# Mutations in a minibinder against linear gramicidin synthase subunit D

The target was linear gramicidin synthase subunit D from Streptomyces, possibly a single domain of it.

Target sequence: MESEMLALVARIWRDVLAVETIEPTDDFFELGGHSLLGSQVLARLGKETGARLSLRLFAECPTLESFAHAVDAEVRAGRR

Starting minibinder: MRRRAIALLDELLDAADRFARGRIGGDTAVAEADDIRAKLDAVYGATTSRQVKKLVNFVISAVNLVKFLTREHVRRFGDPN

The predicted pose of the binder on its target:
Amino acid sequence: MESEMLALVARIWRDVLAVETIEPTDDFFELGGHSLLGSQVLARLGKETGARLSLRLFAECPTLESFAHAVDAEVRAGRR
Amino acid sequence: MRRRAIALLDELLDAADRFARGRIGGDTAVAEADDIRAKLDAVYGATTSRQVKKLVNFVISAVNLVKFLTREHVRRFGDPN
């Protein structure tokens, strides 16, 4: 997984969830993430990456590292 | 189980999309969201998995968000149907 993508997603999660630290294995729902906060994360990532991202991503990939990997895959799939 | 909760989220997002494209009216979208909420409550009561309960709560928050945004859109711009 691209370290740049993990860093970007981690920054956005920290900002949106208002947490000081976050680990790759931390779960969005355990950190207090709900759908409004999730939609804010997706909006920022859409702006940064151009990818179309769905709330479903959190349901399938709830940890920071799994979410970041899924975002990276969506960004790559959107190229060409 | 977890797959059931994810399927209900997919149904909700589909209803929101159909409303946004003018395929259904706001009352229909809200009714579909309410039906999904009832099914989510059943999943919550049927599971002993903490992880599934948290996922269900996330999907319930998405139901509430979709209902709110649908009603606000209708108030501001009228029903697309």

All structures and outcomes below were predicted computationally, and binding was never measured.

Round 1. I6V/L65I gave a much poorer predicted binder than the starting design. Binder Ile6, in helix 1, had only grazed target Arg56, Ala59 and Glu60, while Leu65, in helix 3, had rested against target Ser35 and Leu36. The variant could not be placed reliably on the target, and the effects of the two mutations could not be separated.

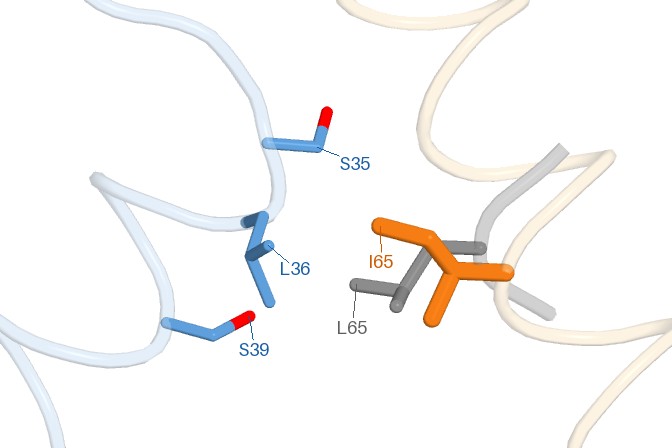
L65I beside target Ser35, Leu36 and Ser39, with the old side chain gray, the new one orange and target residues blue. Throughout, dashed lines are the polar contacts of just the one model drawn; the text follows the consensus of the predictions, so the two can differ.

Round 2. L13M/F58H was expected to be a far weaker binder than the starting design. Binder Leu13 had lain at the fringe of target Ser54 and Arg56, whereas binder Phe58 had nestled among target Phe29, His34, Ser35 and Phe58. No dependable binding mode emerged. The smaller, more polar histidine may have suited this aromatic pocket poorly, although L13M could also have contributed.

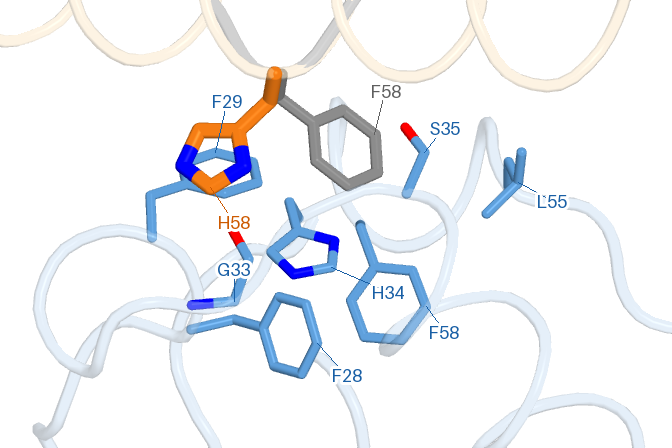
F58H laid onto the earlier design's pose, near target Phe28, Phe29, His34, Ser35 and Phe58.

Round 3. S61Y/L65E produced a poorer predicted binder than the starting design. Binder Ser61 had hydrogen-bonded to target Ser35, including its backbone; Tyr61 instead lay against target His34, Ser35 and Leu36. Glu65 kept the leucine's packing and added a hydrogen bond to the target Leu36 backbone. Elsewhere, binder Ile6 gained packing on target Ala59, but binder Phe58 lost its backbone hydrogen bond to target Ser35. The new contacts apparently did not offset the lost bonds.

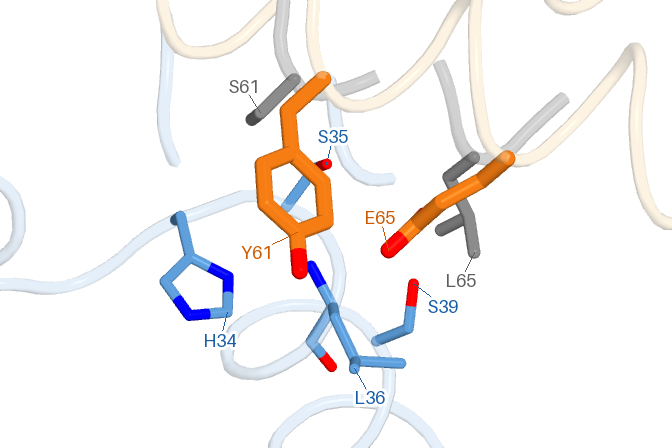
S61Y/L65E with target His34, Ser35, Leu36 and Ser39.

Round 4. A31S/Q51K yielded a better predicted binder and became the best design so far. Neither binder position 31, in helix 2, nor position 51, in helix 3, made lasting contact with the target before or after mutation. Lys51 may have complemented the negative charge of nearby target Glu30, but the contacts did not explain the gain, and neither mutation was tested alone.

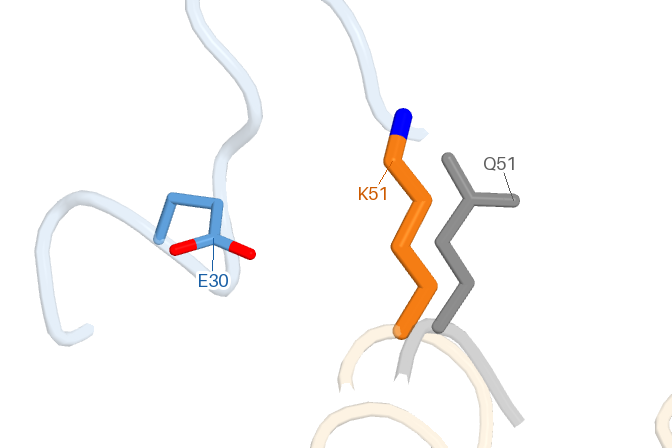
Q51K near target Glu30.

Round 5. A20K/N64P was expected to be a stronger binder than the round 4 design and was carried forward. Binder positions 20, in helix 1, and 64, in helix 3, had no persistent target contacts in either design. Proline usually disturbs helices and might have altered the backbone beside Leu65, but the source of the improvement remained unclear.

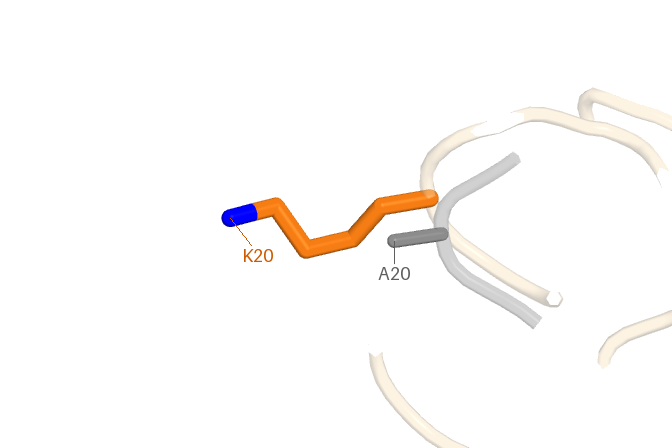
A20K, with no target residue close enough to be drawn.

Round 6. L65Y made a much poorer predicted binder than the best design so far. Binder Leu65 had packed against target Ser35 and Leu36; tyrosine kept Leu36 but exchanged Ser35 for Ser39. The long, rigid ring probably could not occupy the space that leucine had filled beside Ser35.

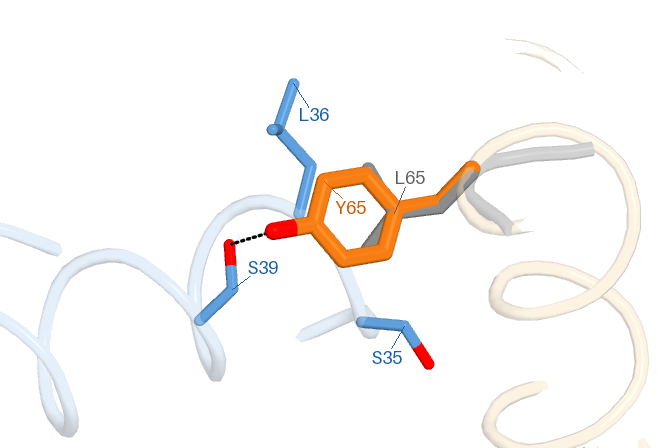
L65Y with target Ser35, Leu36 and Ser39.

Round 7. With L9Y/L13T, the design was expected to be a far weaker binder than the best so far. In helix 1, binder Leu9 had leaned on target Arg56, and Leu13 had brushed target Ser54, Leu55 and Arg56. The variant's placement was too uncertain to assign contacts. A bulky tyrosine and a short, polar threonine may together have spoiled the nonpolar surface facing the arginine's hydrocarbon stem.

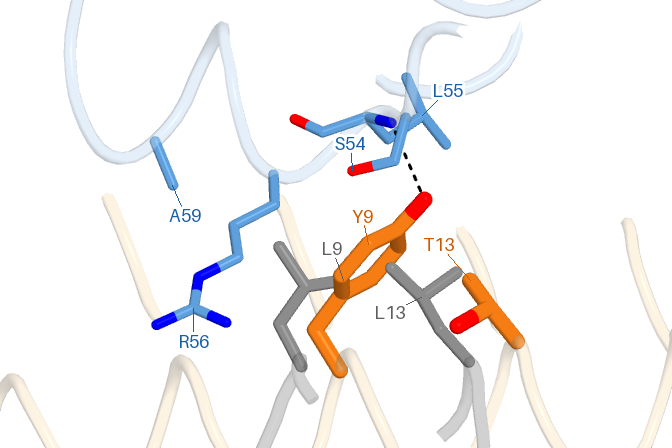
L9Y/L13T with target Ser54, Leu55, Arg56 and Ala59.

Round 8. L13F/L65I was a much poorer predicted binder than the best design so far. Binder Leu13 had lightly touched target residues 54 to 56, and Leu65 had packed on target Ser35 and Leu36, but the variant had no trustworthy pose. Isoleucine at 65 had now twice accompanied this result, suggesting that its branching fitted poorly, though it was never isolated.

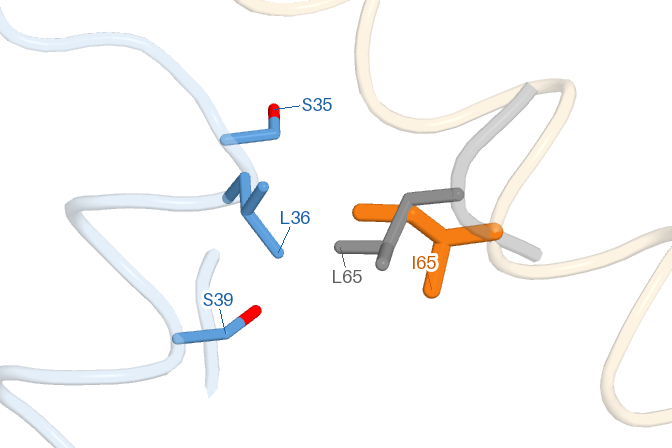
L65I near target Ser35, Leu36 and Ser39.

Round 9. L55V was expected to be a much weaker binder than the best design so far. Binder Leu55, in helix 3, had spanned target Phe29 and Ala59, whereas valine reached only Phe29. Binder Ile6 picked up contact with target Ala59, evidently without compensating. Valine, which is also less favorable in helices, seemed too short for this hydrophobic patch.

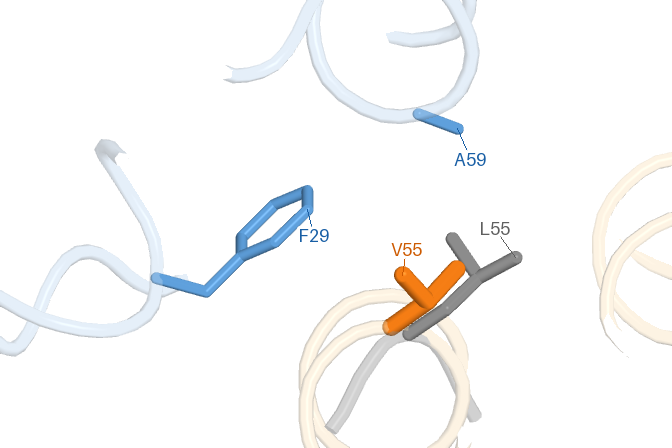
L55V with target Phe29 and Ala59.

Round 10. L9I resulted in a far poorer predicted binder than the best design so far. Binder Leu9 had packed against target Arg56, and with isoleucine the complex could not be modelled with confidence. Because the two side chains are similar in size and hydrophobicity, shape probably mattered here, consistent with the result for Tyr9 in round 7.

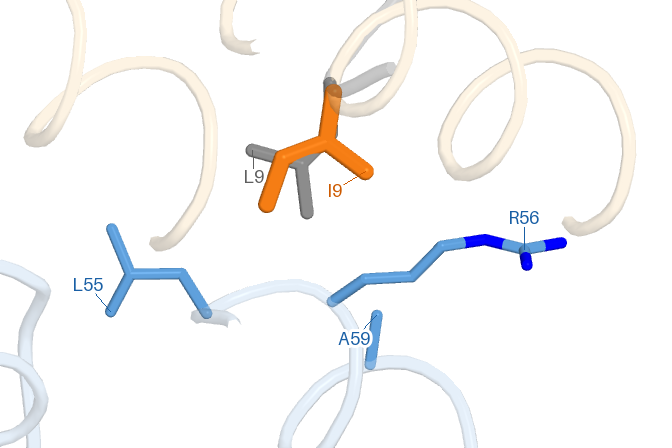
L9I with target Leu55, Arg56 and Ala59.

Round 11. L55M was a comparable predicted binder to the best design so far, which was retained. Like leucine, binder Met55 contacted both target Phe29 and Ala59. Set beside the valine result, this suggested that the position needed a nonpolar side chain long enough to reach both.

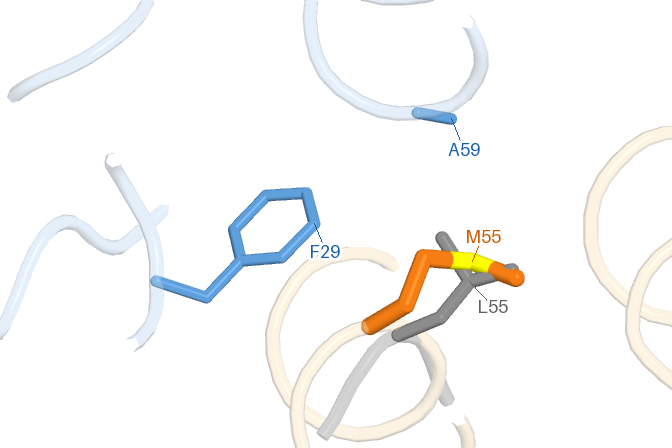
L55M with target Phe29 and Ala59.

Round 12. K54L gave a better predicted binder and replaced the round 5 design as the best so far. Binder Lys54, in helix 3, had formed a salt bridge with target Glu30 in the starting design, but by this stage merely packed against it. Leucine preserved that packing and added target Phe29. It probably extended the hydrophobic contact at little cost, since binder Arg50 still paired with Glu30.

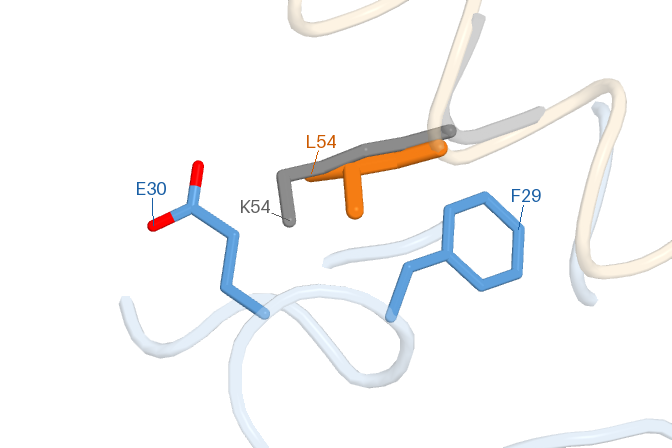
K54L with target Phe29 and Glu30.

Round 13. S61D was expected to be a far weaker binder than the round 12 design. The hydrogen bonds from binder Ser61 to target Ser35 disappeared, and aspartate only skimmed target His34 and Ser35. Binder Phe58 also traded contact with target Phe28 for target Leu55. Like tyrosine in round 3, aspartate apparently could not substitute for a small, closely positioned hydroxyl group.

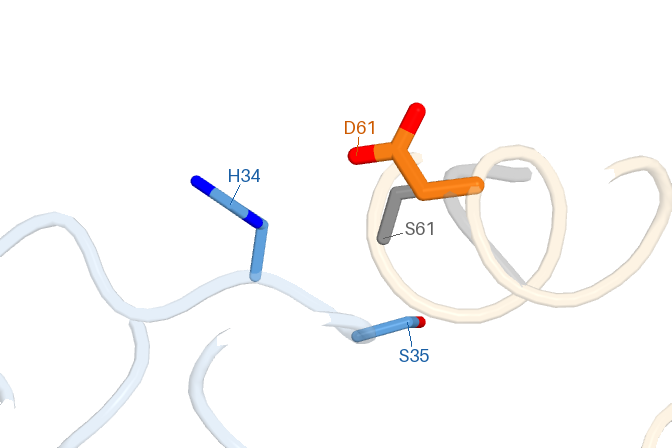
S61D with target His34 and Ser35.

Round 14. R2K/A62L led to a much poorer predicted binder than the best design so far. Binder Arg2 had formed a salt bridge with target Glu60 and a hydrogen bond to the target Ala59 backbone; lysine made neither, only grazing Ala59. Binder Leu62 kept alanine's backbone hydrogen bond to target Ser35 and added packing on target Ser35 and Leu55. Binder Phe58 shifted from target Phe28 to Leu55 and lost its backbone bond to Ser35, while binder Ser61 gained one. Loss of the arginine's polar contacts, crowding by leucine, or both could have been responsible.

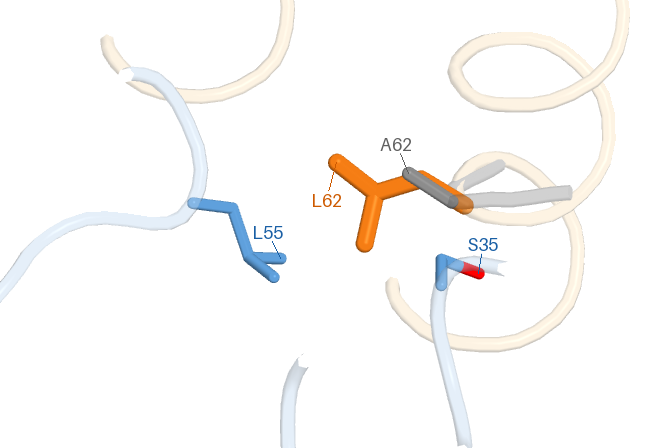
A62L with target Ser35 and Leu55.

Round 15. R50T/F58L was expected to be a much weaker binder than the best design so far. Binder Arg50 had supplied a salt bridge to target Glu30, and binder Phe58 had filled the pocket of target Phe28, Phe29, His34, Ser35 and Phe58. No reliable arrangement was found for the variant. Threonine lacks the charge and leucine the aromatic ring, so either could have mattered.

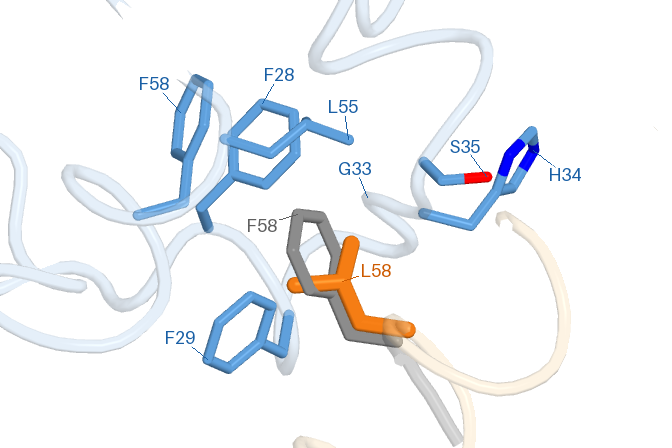
F58L near target Phe28, Phe29, His34, Ser35 and Phe58.

Round 16. F58Q/S61Y proved a far poorer predicted binder than the best design so far, and its position on the target was uncertain. It removed both the ring of binder Phe58 from the aromatic pocket and the Ser61 hydroxyl that had bonded to target Ser35. Tyr61 had still allowed a defined complex in round 3, hinting that the polar Gln58 added to the damage, although the backgrounds differed.

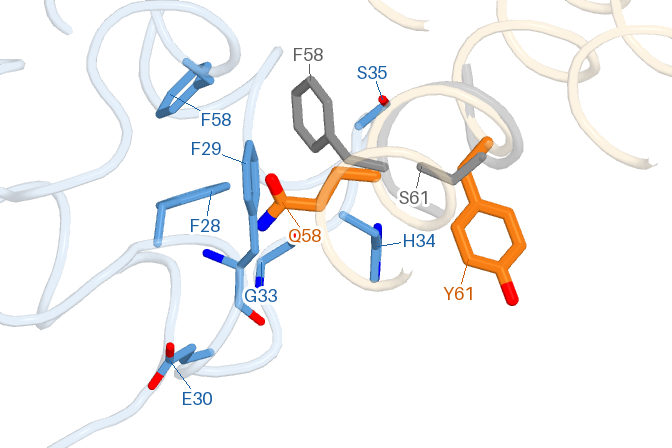
F58Q/S61Y laid onto the earlier design's pose, near target Phe28, Phe29, His34, Ser35 and Phe58.

The best design overall came from round 12 and carried A20K/A31S/Q51K/K54L/N64P. It was expected to be a much stronger binder than the starting design, and its interface was modelled with confidence.

Final sequence: MRRRAIALLDELLDAADRFKRGRIGGDTAVSEADDIRAKLDAVYGATTSRKVKLLVNFVISAVPLVKFLTREHVRRFGDPN

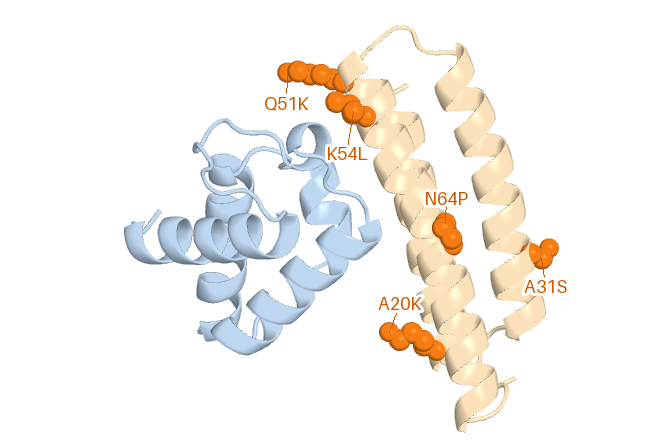
The final complex, with the target pale blue, the binder pale orange and side chains that differ from the start as orange spheres.

The predictions favored a binder whose helix 3 covered the target's aromatic patch: phenylalanine at binder position 58 in the pocket, leucine at 54 against target Phe29, and leucine or methionine at 55 reaching target Phe29 and Ala59. Around target Ser35 and Leu36, they favored serine at 61 for hydrogen bonding and leucine at 65. In helix 1, leucine at 9 suited target Arg56. Complementary charges flanked this core, with binder Arg2, Asp10 and Arg50 pairing with target Glu60, Arg56 and Glu30, respectively, although none was tested alone.

The clearest changes to avoid were isoleucine at 9, valine at 55, aspartate at 61 and tyrosine at 65. Replacing binder Phe58 or Leu13, or enlarging Ala62, was also disfavored, but only in combination with other mutations. Overall, the predictions favored preserving the shapes of the core side chains and the hydrogen bonds to target Ser35 while adding nonpolar contact beside target Phe29.